# Designing a nanobody against an Algoriphagus acyl carrier protein

Target, the acyl carrier protein: MDDTVQTTKEKILETIIGILKKQKRFKDFEITGKTHLDRDLKMNAVEIAKFARGMEVSFGIQITSNTMVFLRDMESLVFYIDTQIFKKITQV

Starting nanobody: QVQLQESGGGLVQAGGSLRLSCTASGRSISDFTMGWFRQAPGKDREFVAAIDRSGSRTDNAGSVKGRFTISRDNAKNTVYLQMNSLKPEDTAVYYCAALEVRISGGPSPTVYWGQGTQVTVSS

The two are predicted to dock like this:
Amino acid sequence: MDDTVQTTKEKILETIIGILKKQKRFKDFEITGKTHLDRDLKMNAVEIAKFARGMEVSFGIQITSNTMVFLRDMESLVFYIDTQIFKKITQV
Amino acid sequence: QVQLQESGGGLVQAGGSLRLSCTASGRSISDFTMGWFRQAPGKDREFVAAIDRSGSRTDNAGSVKGRFTISRDNAKNTVYLQMNSLKPEDTAVYYCAALEVRISGGPSPTVYWGQGTQVTVSS
């Protein structure tokens, strides 16, 4: 009943933060929509690949390593996930 | 439950411009990632452009990049598609869409569609 109060952005953001925090190094980080993967989290290639894989599984989408190079913060990832969901739903 | 109504379609010559509008009722578009899709006769519906809730981020399909611009005016509850340098290949019914993803154990996406507006580009 309250799904109209919680936006797509907030729900996706909460989900991807949870995915990231499955990696022990990030468990206690304060992570928000403005958090940067490189600047703030200092993620290495292995950590990025694990994060991307978790998001692919959770949302049923494809995320390439090239895509992760261009997406720098959590809000950019949320928008990317939204647009991939749009595209997937319409591909019947 | 949001209702979307497109307008601004029509017949235009190649090289011309057209501006589509999509006005929402029932709910504010500020709650949705908004998009434009199109469907040409005999083809699958394809993604054209998307814009996030604030309007700060956009994505365009490669075939329209540099020619089409999506924008939004949340105060008017309206999304726009500015189409420039139109080609006959852009001929299609253009649909406005609003995306809502609920997460109650996993993602549960819902897309609300408009009725579509015809764009015909003549040579």

The site was mostly helical. The nanobody's CDR1, CDR2 and framework gathered around target F79, D82, F86 and K87, while CDR3 reached across target I85 and I89 to T8, K11, I12 and F59.

Every structure and outcome here was computed by prediction, and none was measured. Numbering runs sequentially along each chain, not by an antibody scheme. Substituted residues always belong to the binder, and each candidate was made from, and compared with, the best design so far, called the reference.

## 1. T33→Y + R57→K

T33 hydrogen-bonded to target D82 and touched F86, while R57 formed salt bridges with target D73 and E75. The candidate was a far poorer predicted binder, with no reliable bound arrangement. Tyrosine may have crowded the site, or lysine may have failed to span both acids.

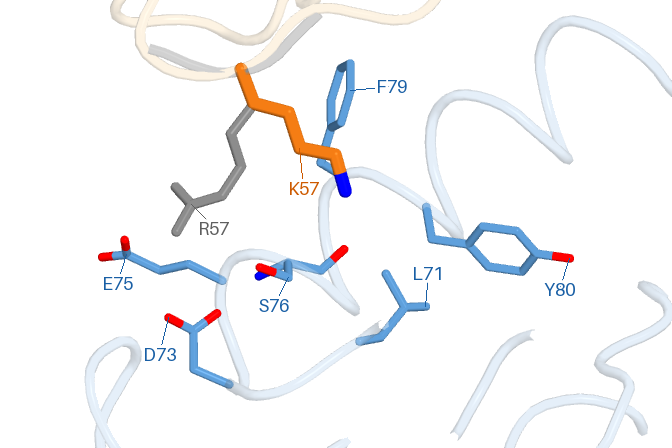
R57→K overlaid on the reference pose, with the old side chain gray, the new one orange, and target residues including D73, E75 and F79 blue. Here and below, any dashes link polar atoms that lie close in one sampled model; the text goes by what most predictions agree on, which may be fewer bonds.

## 2. G35→N + R53→E

G35 grazed target F86, and R53 rested against target T7 and K9. This pair came out far behind in the prediction and could not be placed reliably. Asparagine may have lacked room, or glutamate may have been repelled by target D82.

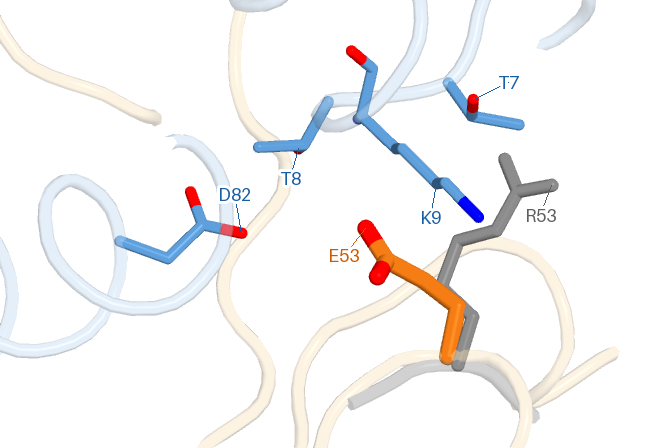
R53→E overlaid on the reference pose, near target T7, K9 and D82.

## 3. F32→Y + R53→Y

F32 had no lasting target contact, whereas R53 lay against target T7 and K9. The combination was predicted to be helpful, and both substitutions entered the reference. Y53 touched target K9 and hydrogen-bonded to D82, and binder T33 gained contact with target F79. Since Y32 stayed off the interface, the new hydrogen bond was the likelier explanation, though neither change was tested alone.

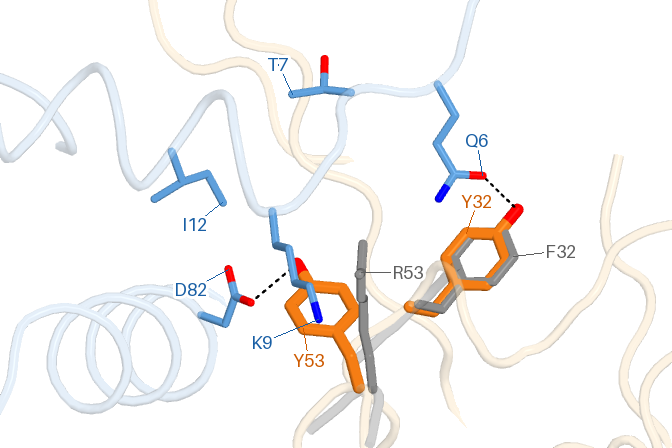
F32→Y + R53→Y, with target T7, K9 and D82.

## 4. A50→G + D59→A

A50 touched target F79 and F86; D59 touched target F79 and formed a salt bridge with K87. Shortening both was predicted to be very harmful, leaving no dependable pose. Lost packing, the lost charge pair, or both could have been responsible.

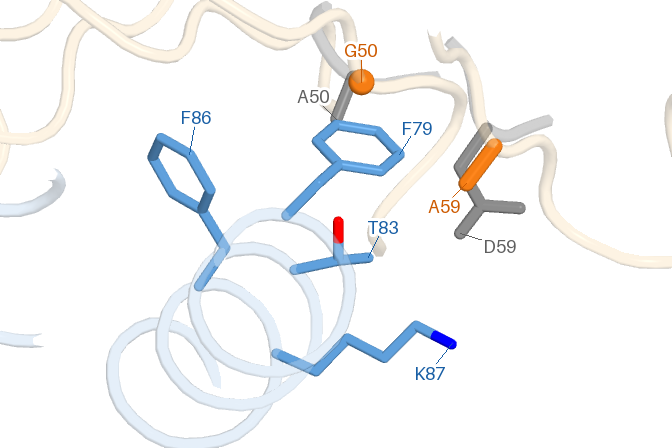
A50→G + D59→A beside target F79, F86 and K87.

## 5. P109→L + V111→L

In CDR3, P109 lay on target I85 and I89, and V111 on target F86 and I89. The prediction put this candidate far behind, with its placement uncertain. Both positions stayed hydrophobic, so side-chain shape or loop conformation probably mattered.

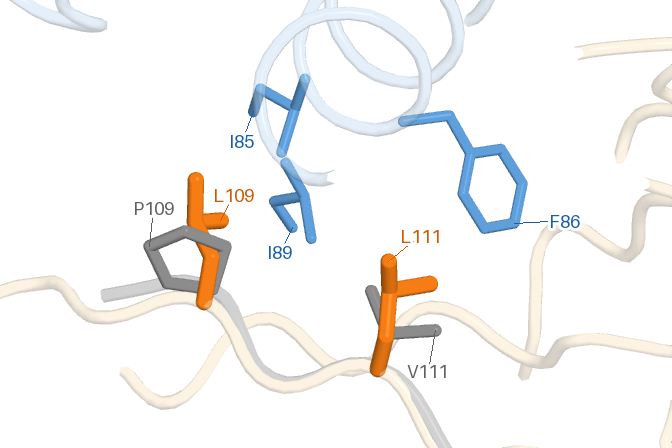
P109→L + V111→L overlaid on the reference pose, near target I85, F86 and I89.

## 6. S104→D + P109→G

S104 made no consistent contact, while P109 covered target I85 and I89. The result was a much poorer predicted binder without a settled pose. Glycine may have uncovered those isoleucines and loosened the loop, although its effect was not isolated.

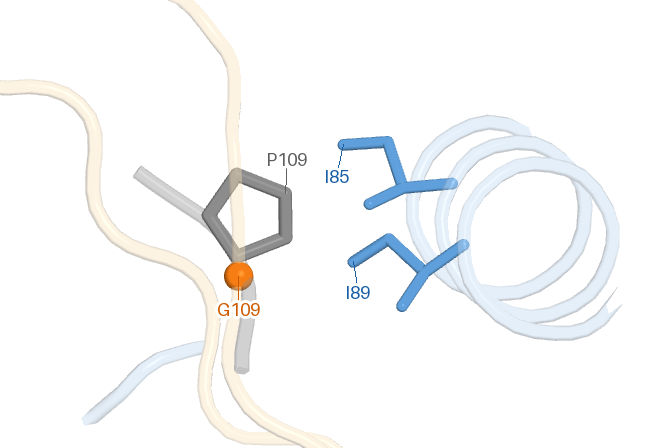
P109→G beside target I85 and I89.

## 7. Y32→F + A97→I

Y32 lay off the interface, and A97 sat against target F86. This candidate fell far behind in the prediction, and no trustworthy complex emerged. A branched isoleucine may not have fitted where a methyl group met the ring, though the loss of the Y32 hydroxyl could also have contributed.

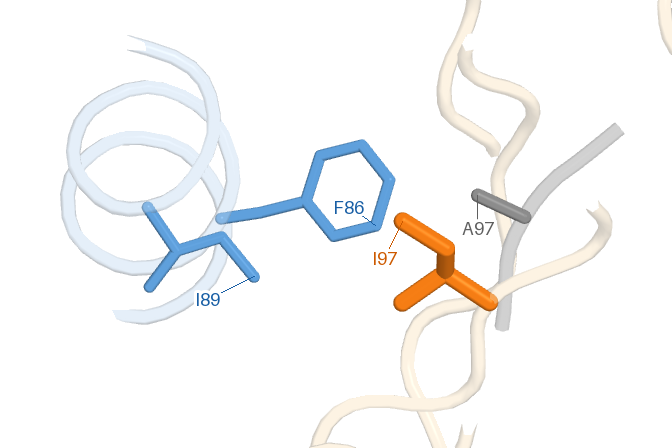
A97→I beside target F86 and I89.

## 8. R27→N + T33→I

R27 had no regular partner; T33 touched target F79 and F86 and hydrogen-bonded to D82. Together the substitutions were predicted to be very harmful, and the binding geometry was unresolved. Isoleucine adds bulk and lacks threonine's hydroxyl, so, as with candidate 1, a small polar residue may have been needed here.

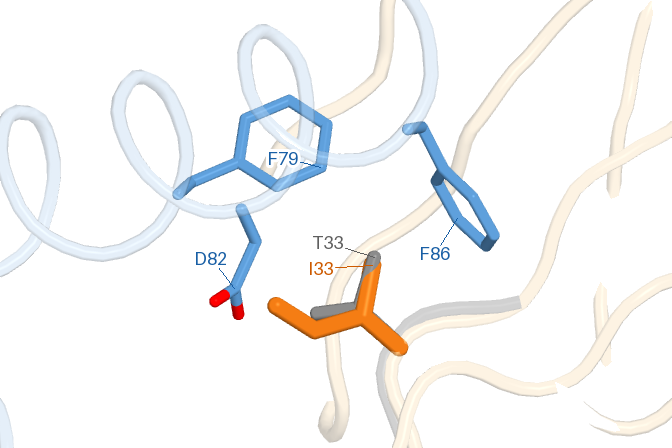
T33→I overlaid on the reference pose, near target F79, D82 and F86.

## 9. D52→L + L99→V

D52 leaned on target F79, while L99 spanned target D82, I85 and F86. Predicted binding was far poorer, with no credible pose to inspect. Valine may have been too short for that span, or leucine at 52 may have disturbed CDR2.

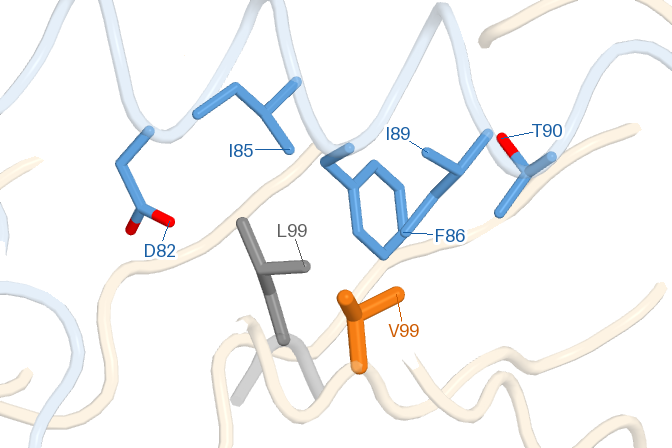
L99→V near target D82, I85 and F86.

## 10. Y32→F + P107→L

Y32 had no stable contact, and P107 touched target F59. The candidate came out behind in the prediction. L107 still touched target F59 and F32 stayed unengaged, but binder V101 lost contact with target I12. A shift in CDR3 may therefore have cost packing without adding any.

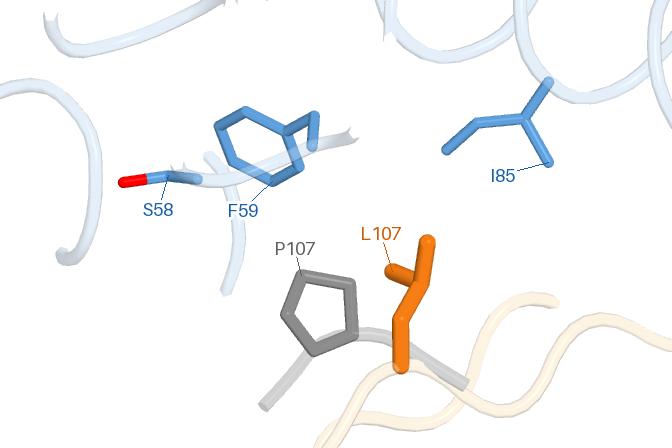
P107→L near target S58, F59 and I85.

## 11. Y32→E + P107→T

Again the substitutions replaced the unengaged Y32 and the proline resting on target F59. This version was a far poorer predicted binder and had no reliable placement. Threonine may have suited the aromatic surface badly, or a charge at 32 may have unsettled CDR1.

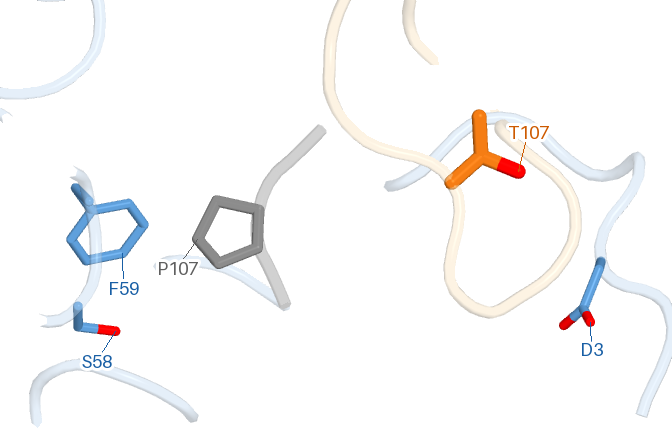
P107→T overlaid on the reference pose, near target S58 and F59.

## 12. P107→F + P109→Y

P107 met target F59, and P109 met target I85 and I89. The aromatic pair came out ahead in the prediction and was carried forward. F107 reached both target F59 and I85, while Y109 kept its predecessor's partners. Binder W113 gained target I89, and binder V111 lost target F86. The prolines were thus replaceable: broad rings plausibly covered this hydrophobic patch better than the earlier replacements had, although neither ring could be credited alone.

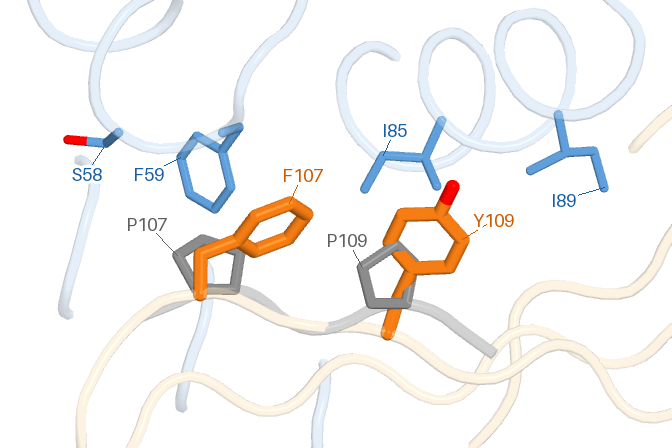
P107→F + P109→Y beside target F59, I85 and I89.

## 13. D31→E + L99→Y

D31 hydrogen-bonded to the backbone and side chain of target T8, and L99 lay against target D82, I85 and F86. Enlarging both was predicted to be very harmful, and the pose became uncertain. Glutamate may have overshot the hydrogen bonds, or tyrosine may have crowded a space suited to leucine.

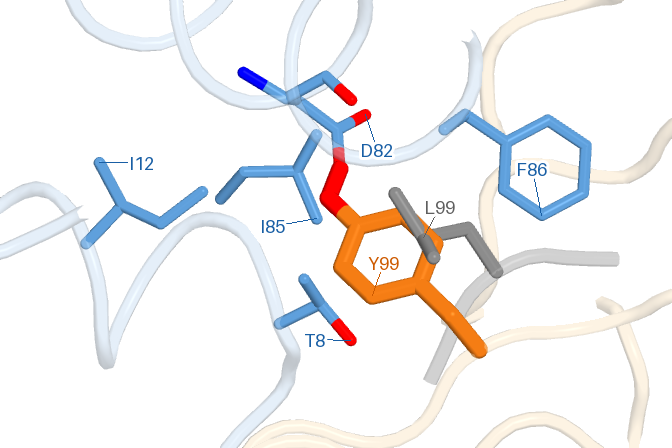
L99→Y among target T8, I12, D82, I85 and F86.

## 14. S54→D + S104→D

Neither serine had a persistent target contact. The candidate was a better predicted binder and became the reference. D104 formed a salt bridge with target K11, and D54 brushed target K9, which binder R57 also approached despite their like charges. The acids probably complemented these lysines, though their shares were not separated. In hindsight, P109→G looked the likelier problem in candidate 6.

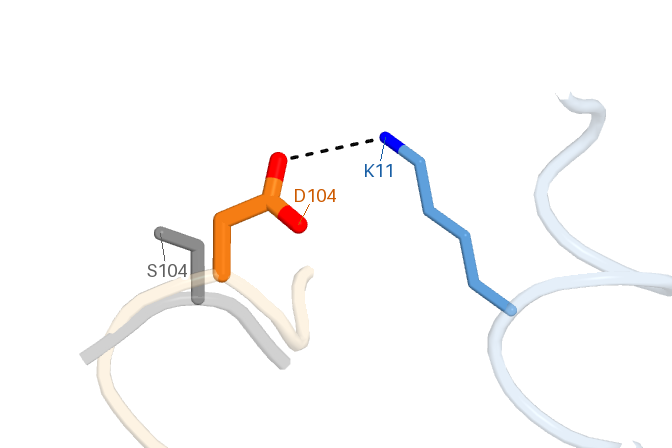
S104→D beside target K11.

## 15. T33→I + R57→N

T33 hydrogen-bonded to target D82; R57 paired with target D73 and E75 and hydrogen-bonded to S76. The prediction left this candidate far behind. I33 touched target F79, D82 and F86 without the hydrogen bond. N57 hydrogen-bonded to target R72 and kept F79, but the salt bridges vanished, and packing shifted elsewhere. The new contacts apparently did not repay the lost polar ones.

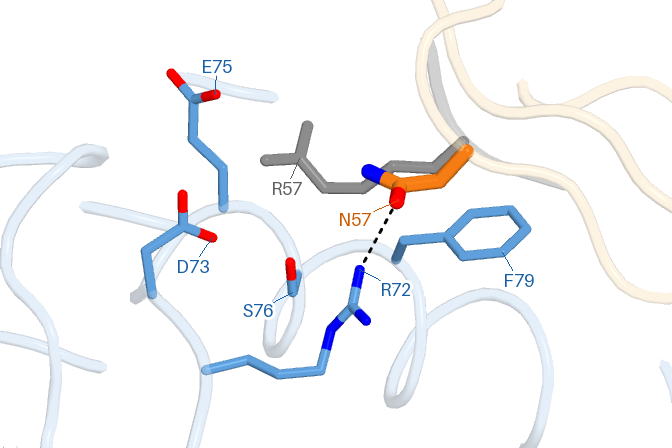
R57→N near target R72, D73, E75 and F79.

## 16. T33→F + A50→I

T33 contacted target D82 and F86, and A50 sat against target F79 and F86. This was a much poorer predicted binder. It adopted a different pose, with both new side chains on target F86 and I89, suggesting that the original arrangement had no room for the added bulk.

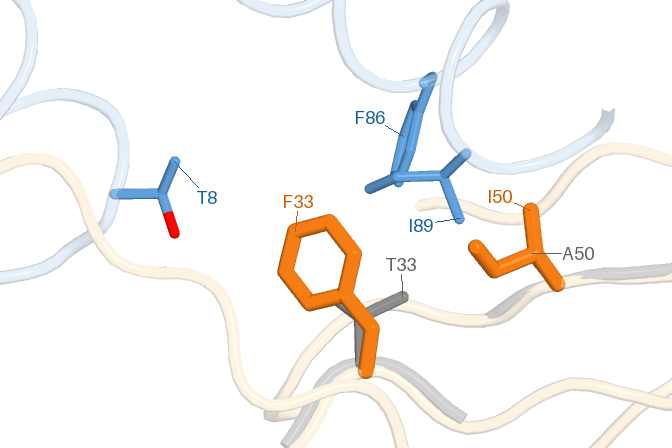
T33→F + A50→I near target F86 and I89, with the reference binder overlaid on the candidate's pose.

## What the predictions favored

Candidate 14 was the best overall and a far better predicted binder than the start, with a confidently modelled interface. It carried F32→Y + R53→Y + S54→D + S104→D + P107→F + P109→Y.

Final nanobody: QVQLQESGGGLVQAGGSLRLSCTASGRSISDYTMGWFRQAPGKDREFVAAIDYDGSRTDNAGSVKGRFTISRDNAKNTVYLQMNSLKPEDTAVYYCAALEVRIDGGFSYTVYWGQGTQVTVSS

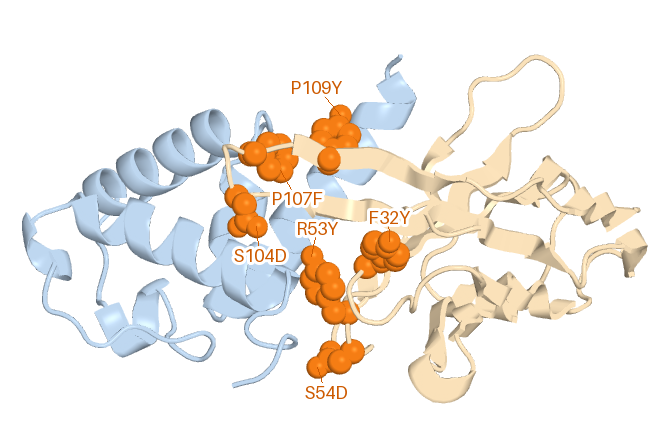
The final complex, with the target pale blue, the binder pale orange, and side chains that differ from the start as orange spheres.

At the centre, the predictions favored a close fit around target F79, D82 and F86. The binder supplied small side chains at 50 and 97, leucine at 99, framework rings F37 and F47, and hydroxyls on T33 and Y53 for target D82. Next to this, aromatic residues at binder 107 and 109 were favored together over target F59, I85 and I89.

At the rim, the favored design paired opposite charges: binder R57 with target D73 and E75, binder D59 with target K87, and binder D104 with target K11. Binder D31 added hydrogen bonds to target T8.

Because substitutions came in pairs, rules for single positions remained inferences. With that caution, the predictions argued against adding bulk at binder 33, 35, 50 or 97, resizing L99, removing the salt bridges, or replacing the CDR3 prolines with the non-aromatic residues tried here.